Biochemist: A loop proline, ringed by binder side chains, marks this site on a thioredoxin family protein from Actinomycetota.

The target is: MDQASDISKSVTLLYFDDCPNWAEAAGHLATLADEDPGLVVSHIQVNTSEEAVRVGFRGSPSFIVDVDGTGVDPFADADAPVGLSCRVYETPDGMAGSPTLEQLRAALALG

The starting minibinder is: NILSEKTEKMVELFKEDKELYNKFKGEIEALLFLFKQGYPKFMIKQIYNVLEMLKEEGGEEFYELLKDDKIEEKDAEEYKEMLEAILEVGKQ

Backbone model:
């Protein structure tokens, strides 16, 4: 019996084109997908404030991890405002426009 | 100058509403980070987005303070200084 991808790990990169730091995030996710064939990466561009409200977008880049059917932002700050904006992350090397590769690896529970 | 006066008012409004300050501190930091990365044009473009977000979160007075300004790239240093002054609220 062959169950086509009933359990897969997926991540969606939500981004706003005027925030240039999403490219680094995309690169990190591509690296992780090369390392782990079970990781599915999607990119969704958020173009308007109305879209940002619909998806709960708290700045670019954002990450929605789907584990067991529930989409979660592992870096969430529930108090952060929703809107068409840029986001910064705290990393071991200081403030940055994207999490590090290792922060993303940990957030996705990859080995 | 007129932007300095508006900077003082912005700071005072955030001092009076620490909940809103805490909610938007990250947005202010993100704008300044764009300047630091050498993207003052993107910082300037996104100030309008942040003002709209403030308006939607109950910060109408912030929006009203700047809604009529022509916020342009040539003024990026002055707006950077405003944003820096706002972040000092959390250090006091």
């Amino acid at each position: 019996m062959d169950q086509a991808s009933d359990i897969s790990k997926s991540v969606t990169l939500l981004y706003f084109d005027d925030c240039p730091n999403w490219a680094e995030a995309a690169g990190h996710l591509a690296t992780l997908a090369d390392e782990d064939p079970g990781l599915v990466v999607s990119h969704i561009q958020v173009n308007t404030s109305e879209e940002a409200v619909r998806v709960g977008f708290r700045g670019s880049p954002s990450f929605i991890v789907d584990v067991d059917g529930t989409g979660v932002d592992p870096f969430a700050d529930a108090d952060a405002p929703v809107g068409l904006s840029c986001r910064v992350y705290e990393t071991p090397d200081g403030m940055a426009g994207s999490p590090t590769l290792e922060q993303l690896r940990a957030a996705l529970a990859l080995g | 100058n007129i932007l300095s006066e508006k900077t003082e008012k912005m700071v005072e409004l955030f001092k009076e509403d620490k909940e809103l300050y805490n909610k938007f501190k990250g947005e202010i930091e993100a704008l300044l980070f764009l300047f630091k990365q050498g993207y003052p044009k993107f910082m300037i473009k996104q100030i309008y987005n942040v003002l709209e977000m403030l308006k939607e979160e109950g910060g109408e007075e912030f929006y009203e303070l700047l809604k009529d300004d022509k916020i342009e790239e040539k003024d990026a240093e002055e707006y950077k200084e405003m944003l820096e002054a706002i972040l000092e609220v959390g250090k006091q």

Structural biologist: Every structure and outcome here is computed, and none is measured. Each variant is compared with the working design, the best so far.

Biochemist: What does Phe42Ile do? In binder helix 3, Phe42 rests against target Asp18 and Pro20.

Structural biologist: The modelled interaction gets stronger, and Ile42 enters the working design. It keeps Pro20 but leaves Asp18, while binder Ala30 loses target Cys86. A compact aliphatic group may fit beside the proline more easily.

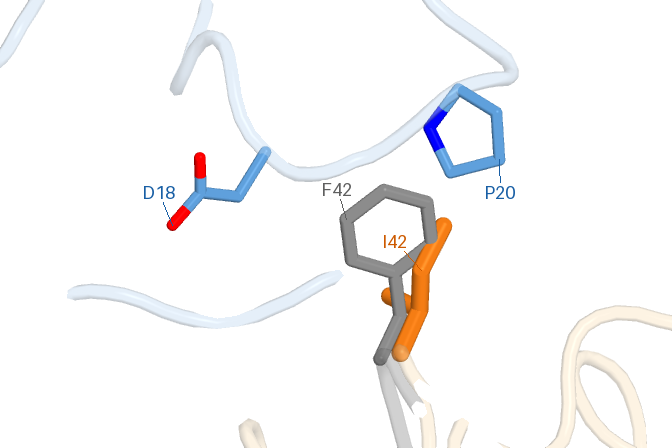
Phe42Ile near Asp18 and Pro20, with the old side chain gray, the new one orange and target residues blue. The close-ups each come from a single predicted structure, whose polar contacts are dashed; the discussion ignores those that don't recur across predictions.

Biochemist: And Gln46Met with Met53Leu? In that helix, Gln46 touches target Cys86, and Met53 covers Pro81, Gly83 and Ser85.

Structural biologist: Predicted affinity falls sharply, and no reliable binding arrangement emerges. The glutamine's polarity or the methionine's flexible reach could matter, but their effects cannot be separated.

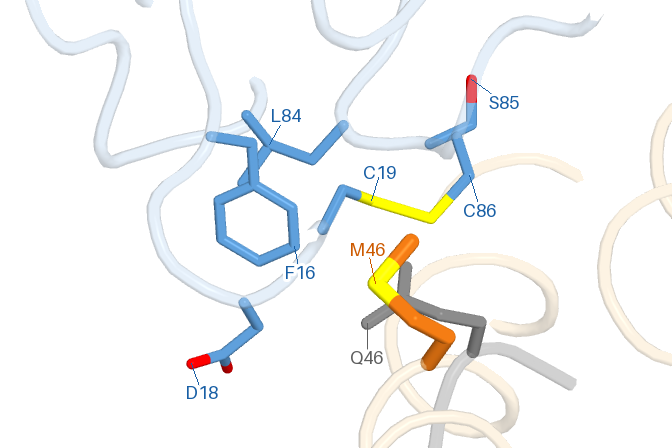
Gln46Met amid target Phe16, Asp18 and Cys86.

Biochemist: Glu27, in binder helix 2, touches target Pro81 and hydrogen-bonds to Ser85. What about Glu27Asp?

Structural biologist: It is predicted to be strongly deleterious, leaving the binder's placement uncertain. The shorter side chain may hold its negative charge somewhere poorly suited to it.

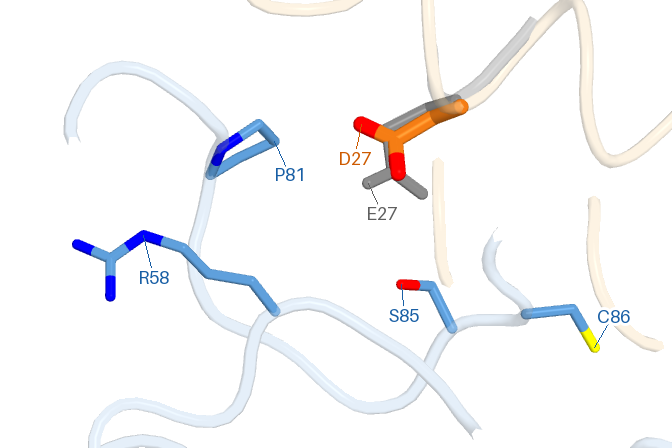
Glu27Asp overlaid on the earlier pose, near target Pro81 and Ser85.

Biochemist: Suppose Glu29Phe comes with Lys45Arg. Binder Glu29 lies against target Met95, and Lys45 forms a salt bridge with target Asp18.

Structural biologist: The pair is predicted to be about neutral and is not kept. Phe29 reaches Val88 as well as Met95, and Arg45 preserves the bridge. Other contacts come and go, perhaps cancelling out.

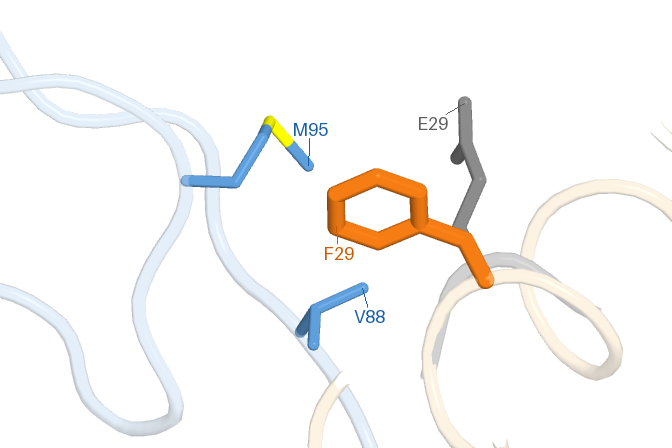
Glu29Phe beside target Val88 and Met95.

Biochemist: How does Lys23Tyr fare? That helix 2 lysine leans on target Asp79 and Pro81.

Structural biologist: It is expected to hurt badly, and the complex has no dependable geometry. Losing a flexible, positive side chain near the aspartate is a plausible cause.

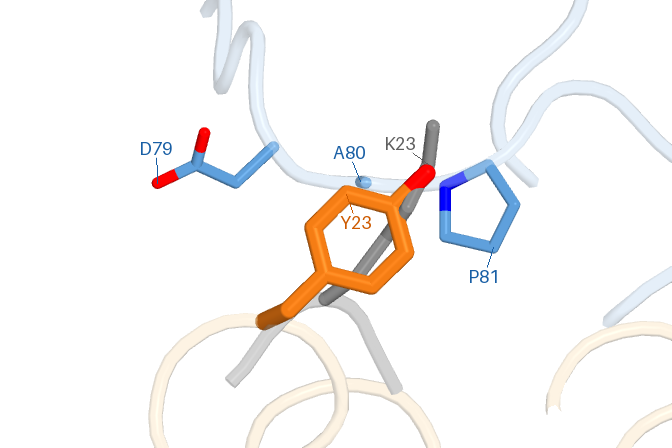
Lys23Tyr alongside target Asp79, Ala80 and Pro81.

Biochemist: Binder Ala30 sits against target Arg87 and Val88. What follows from Ala30Val?

Structural biologist: The modelled interaction gets much weaker. Val30 touches Cys86 and Val88 but loses Arg87, while binder Asn49 and Met53 gain packing against target Leu84 and Val82, respectively. A branched side chain probably crowds this close approach of helix 2.

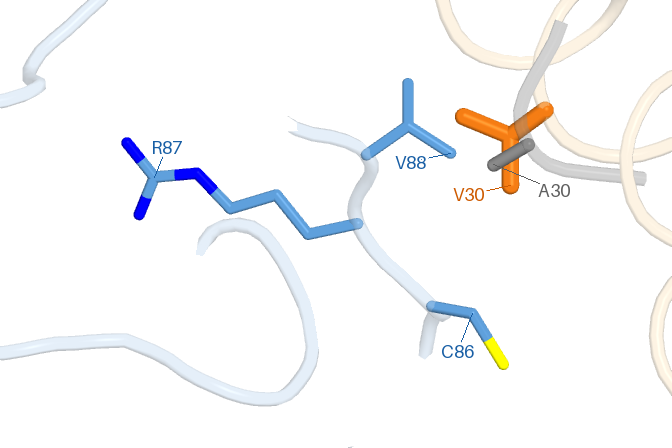
Ala30Val facing target Cys86, Arg87 and Val88.

Biochemist: Further along that helix, Gln37 hydrogen-bonds to target Asn21. What of Gln37Arg?

Structural biologist: Predicted affinity falls steeply. Arg37 finds no lasting partner on the target, suggesting that a longer, charged group cannot reproduce the pairing between amides.

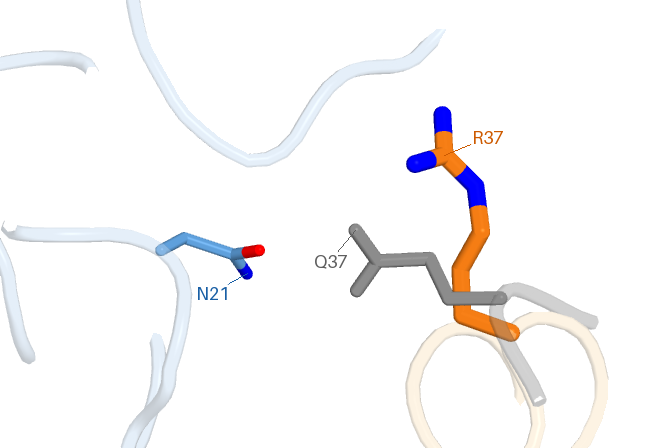
Gln37Arg near target Asn21.

Biochemist: Back at binder Lys23, beside target Asp79 and Pro81, what does Lys23Leu do?

Structural biologist: It is expected to hurt, so lysine stays. Leu23 retains both neighbours and adds Ala80, while binder Ala30 loses target Arg87. Extra packing apparently does not replace a positive charge near Asp79.

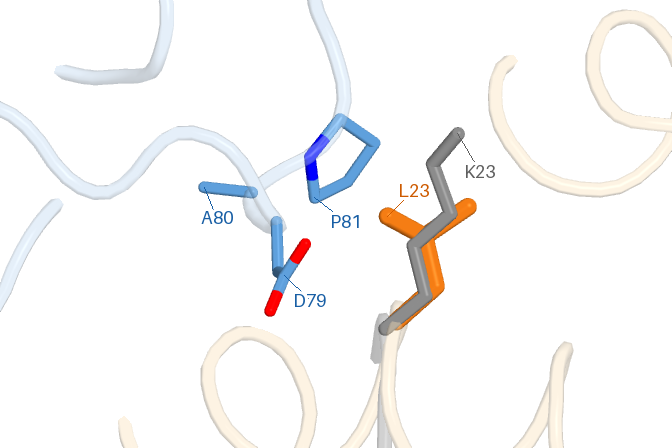
Lys23Leu with target Asp79, Ala80 and Pro81.

Biochemist: Next door, binder Phe24 lies against target Pro81. What happens with Phe24Lys?

Structural biologist: The modelled interaction becomes far weaker, with no trustworthy placement. Aromatic faces pair well with proline rings, and lysine presumably forfeits that.

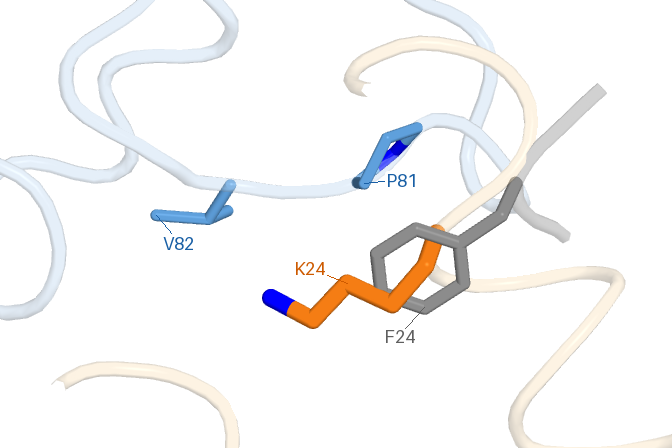
Phe24Lys near target Pro81 and Val82.

Biochemist: And Phe24Val, at the same contact with Pro81?

Structural biologist: That is predicted to be highly deleterious too, and the binding mode is unresolved. Hydrophobicity alone seems insufficient, since valine lacks the ring's reach and broad face.

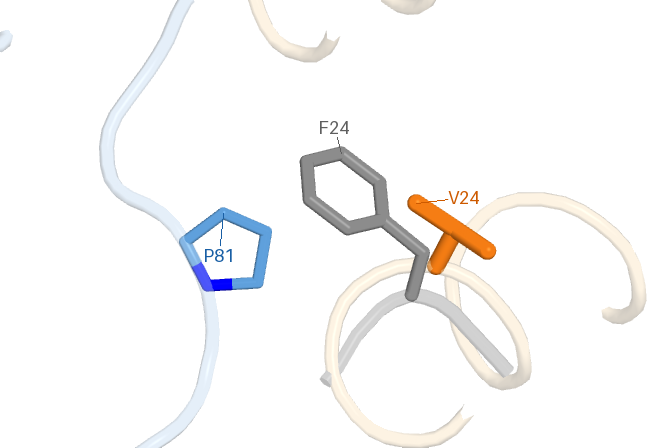
Phe24Val superimposed on the earlier pose, beside target Pro81.

Biochemist: What about Phe24Trp with Glu57Gln? Phe24 rests on target Pro81, which Glu57, in a binder loop, only grazes.

Structural biologist: Predicted affinity rises, and both substitutions join Ile42 in the working design. Trp24 and Gln57 each press against Pro81, and Gln57 hydrogen-bonds to the target's Val82 backbone, though binder Lys23 loses Asp79. The broader ring, the new bond or both could be responsible.

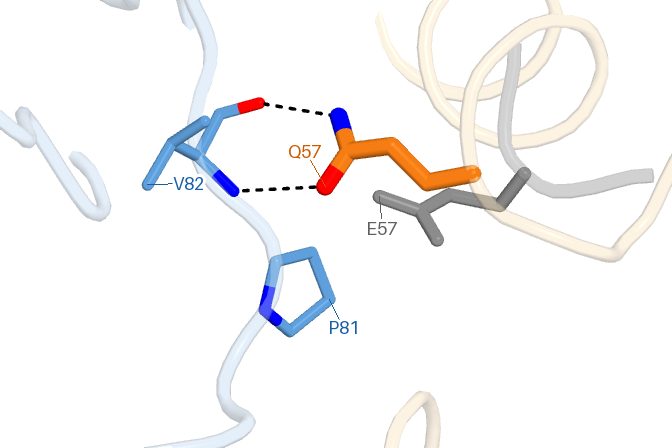
Glu57Gln next to target Pro81 and Val82.

Biochemist: Binder Ala30 still meets target Arg87 and Val88. How does Ala30Thr compare?

Structural biologist: It is expected to hurt considerably. Thr30 keeps those contacts and adds Cys86, and binder Phe33 gains target Gly97, so lost contacts are not the explanation. Like valine, threonine branches close to the backbone, which may crowd the site or strain the helix.

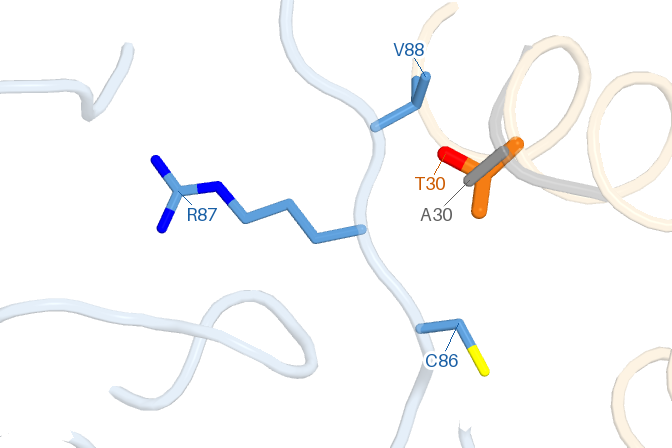
Ala30Thr against target Cys86, Arg87 and Val88.

Biochemist: Take Phe33Ile with Gln57Lys. In binder helix 2, Phe33 spans target Val88, Met95 and Ala96, while Gln57 engages Pro81 and the Val82 backbone.

Structural biologist: There is a large fall in predicted affinity, without a credible docked arrangement. Isoleucine may cover that nonpolar patch poorly, but this pair cannot establish it.

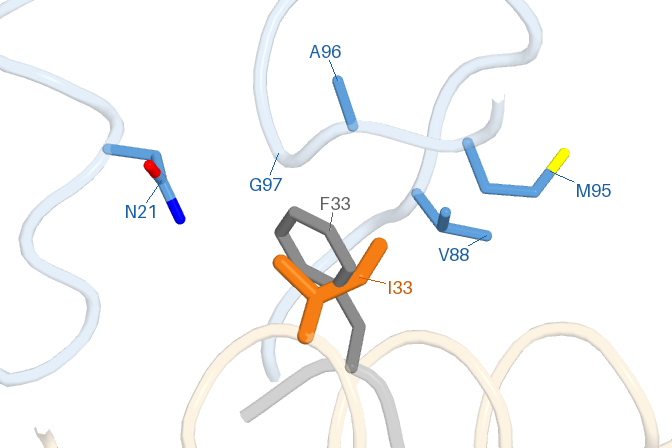
Phe33Ile among target Val88, Met95 and Ala96.

Biochemist: What does Gln46Phe do, where the binder's glutamine touches target Cys86?

Structural biologist: The modelled interaction gets much weaker, and the new contacts are uncertain. In the starting design, Gln46 hydrogen-bonds to the target backbone at Asp18 and Cys86, so this spot may prefer an amide, which neither phenylalanine nor methionine offers.

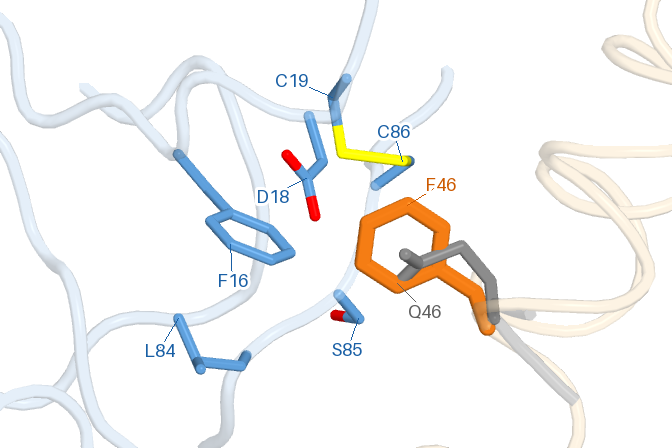
Gln46Phe placed on the earlier pose, near target Phe16, Asp18 and Cys86.

Biochemist: And Gln37His, at the binder's hydrogen bond to target Asn21?

Structural biologist: It is predicted to be severely deleterious, with no well-defined complex. Histidine can form hydrogen bonds, as arginine can, so glutamine's particular length and geometry probably matter.

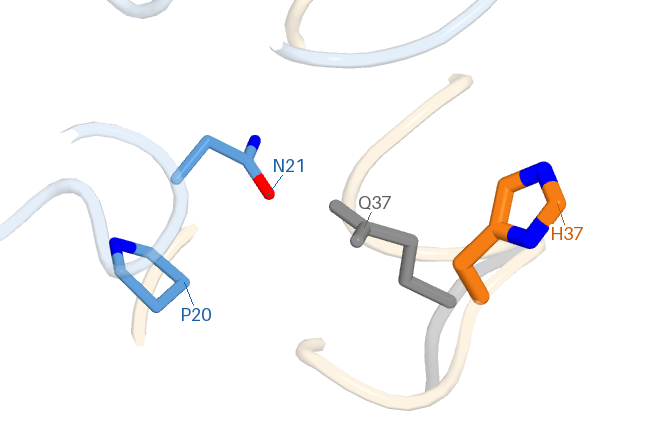
Gln37His by target Pro20 and Asn21.

Biochemist: What about Gln57Lys alone, where the binder loop meets target Pro81 and the Val82 backbone?

Structural biologist: Predicted affinity falls heavily, and the binder cannot be placed reliably. Lysine may be a poor stand-in for the amide at that backbone. This substitution could account for the result with Phe33Ile, leaving the isoleucine's own effect unknown.

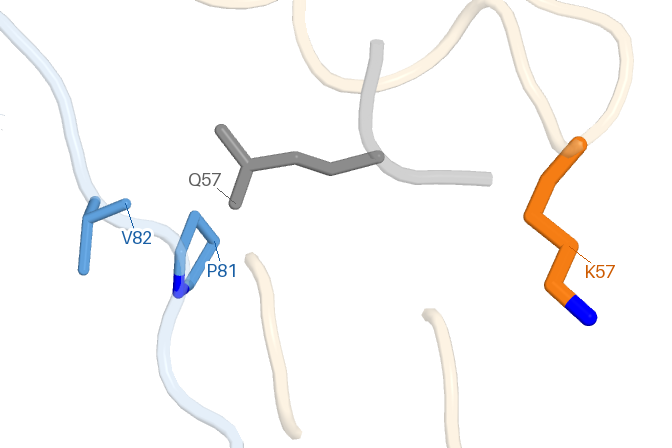
Gln57Lys mapped onto the earlier pose, with target Pro81 and Val82.

Biochemist: Consider Glu16Lys with Glu27Tyr. Glu16, in binder helix 1, has no persistent target contact, while Glu27 touches target Pro81 and bonds to Ser85.

Structural biologist: Together they are expected to hurt greatly, and no convincing pose results. Tyrosine may be too bulky there, although the charge reversal at position 16 could contribute.

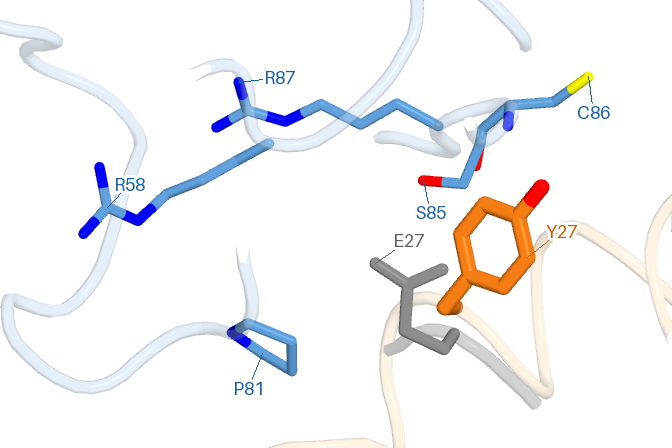
Glu27Tyr overlaid on the earlier pose, near target Arg58, Pro81 and Ser85.

Biochemist: And Glu27Asn, starting from those same contacts with Pro81 and Ser85?

Structural biologist: It is predicted to be beneficial and joins the working design. Asn27 only brushes both residues, so contacts do not explain the gain. Aspartate is similar in size yet fares far worse, which suggests that a short side chain suits this spot when uncharged.

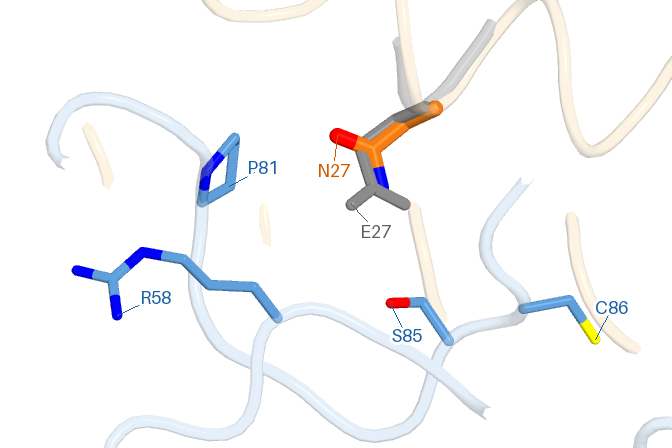
Glu27Asn beside target Arg58, Pro81 and Ser85.

Biochemist: Which design comes out best overall?

Structural biologist: The one carrying Phe24Trp, Glu27Asn, Phe42Ile and Glu57Gln. Its modelled interaction is far stronger than the starting design's, and its interface is confidently predicted.

Its sequence is: NILSEKTEKMVELFKEDKELYNKWKGNIEALLFLFKQGYPKIMIKQIYNVLEMLKEQGGEEFYELLKDDKIEEKDAEEYKEMLEAILEVGKQ

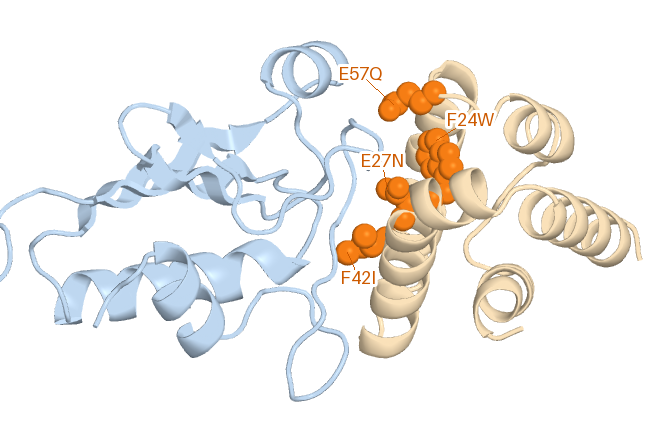
The whole final complex, with the target pale blue, the binder pale orange and side chains that differ from the start as orange spheres.

Biochemist: So what does this target want from a binder?

Structural biologist: The predictions favor surrounding target Pro81 with an aromatic ring at binder position 24, Lys23, Met53 and a Gln57 that reaches the Val82 backbone, with a small neutral amide nearby at 27. They favor alanine at binder position 30, against target Arg87 and Val88, and isoleucine over phenylalanine at 42, against Pro20. Binder glutamines are preferred at 37, for target Asn21, and at 46, beside Cys86.

The best model also keeps binder Phe33 on the target's Val88 and Met95 patch, Leu34 and Tyr39 on Pro20, a positive residue at 45 opposite Asp18, and Asn49 on the Leu84 backbone. Their individual contributions, like that of Met53, are not isolated.

The predictions argue against branching at binder position 30, losing the ring at 24, aspartate at 27, hydrophobic replacements at 23 or 46, arginine or histidine at 37, and lysine at 57. Shape and charge appear to matter more here than added contacts.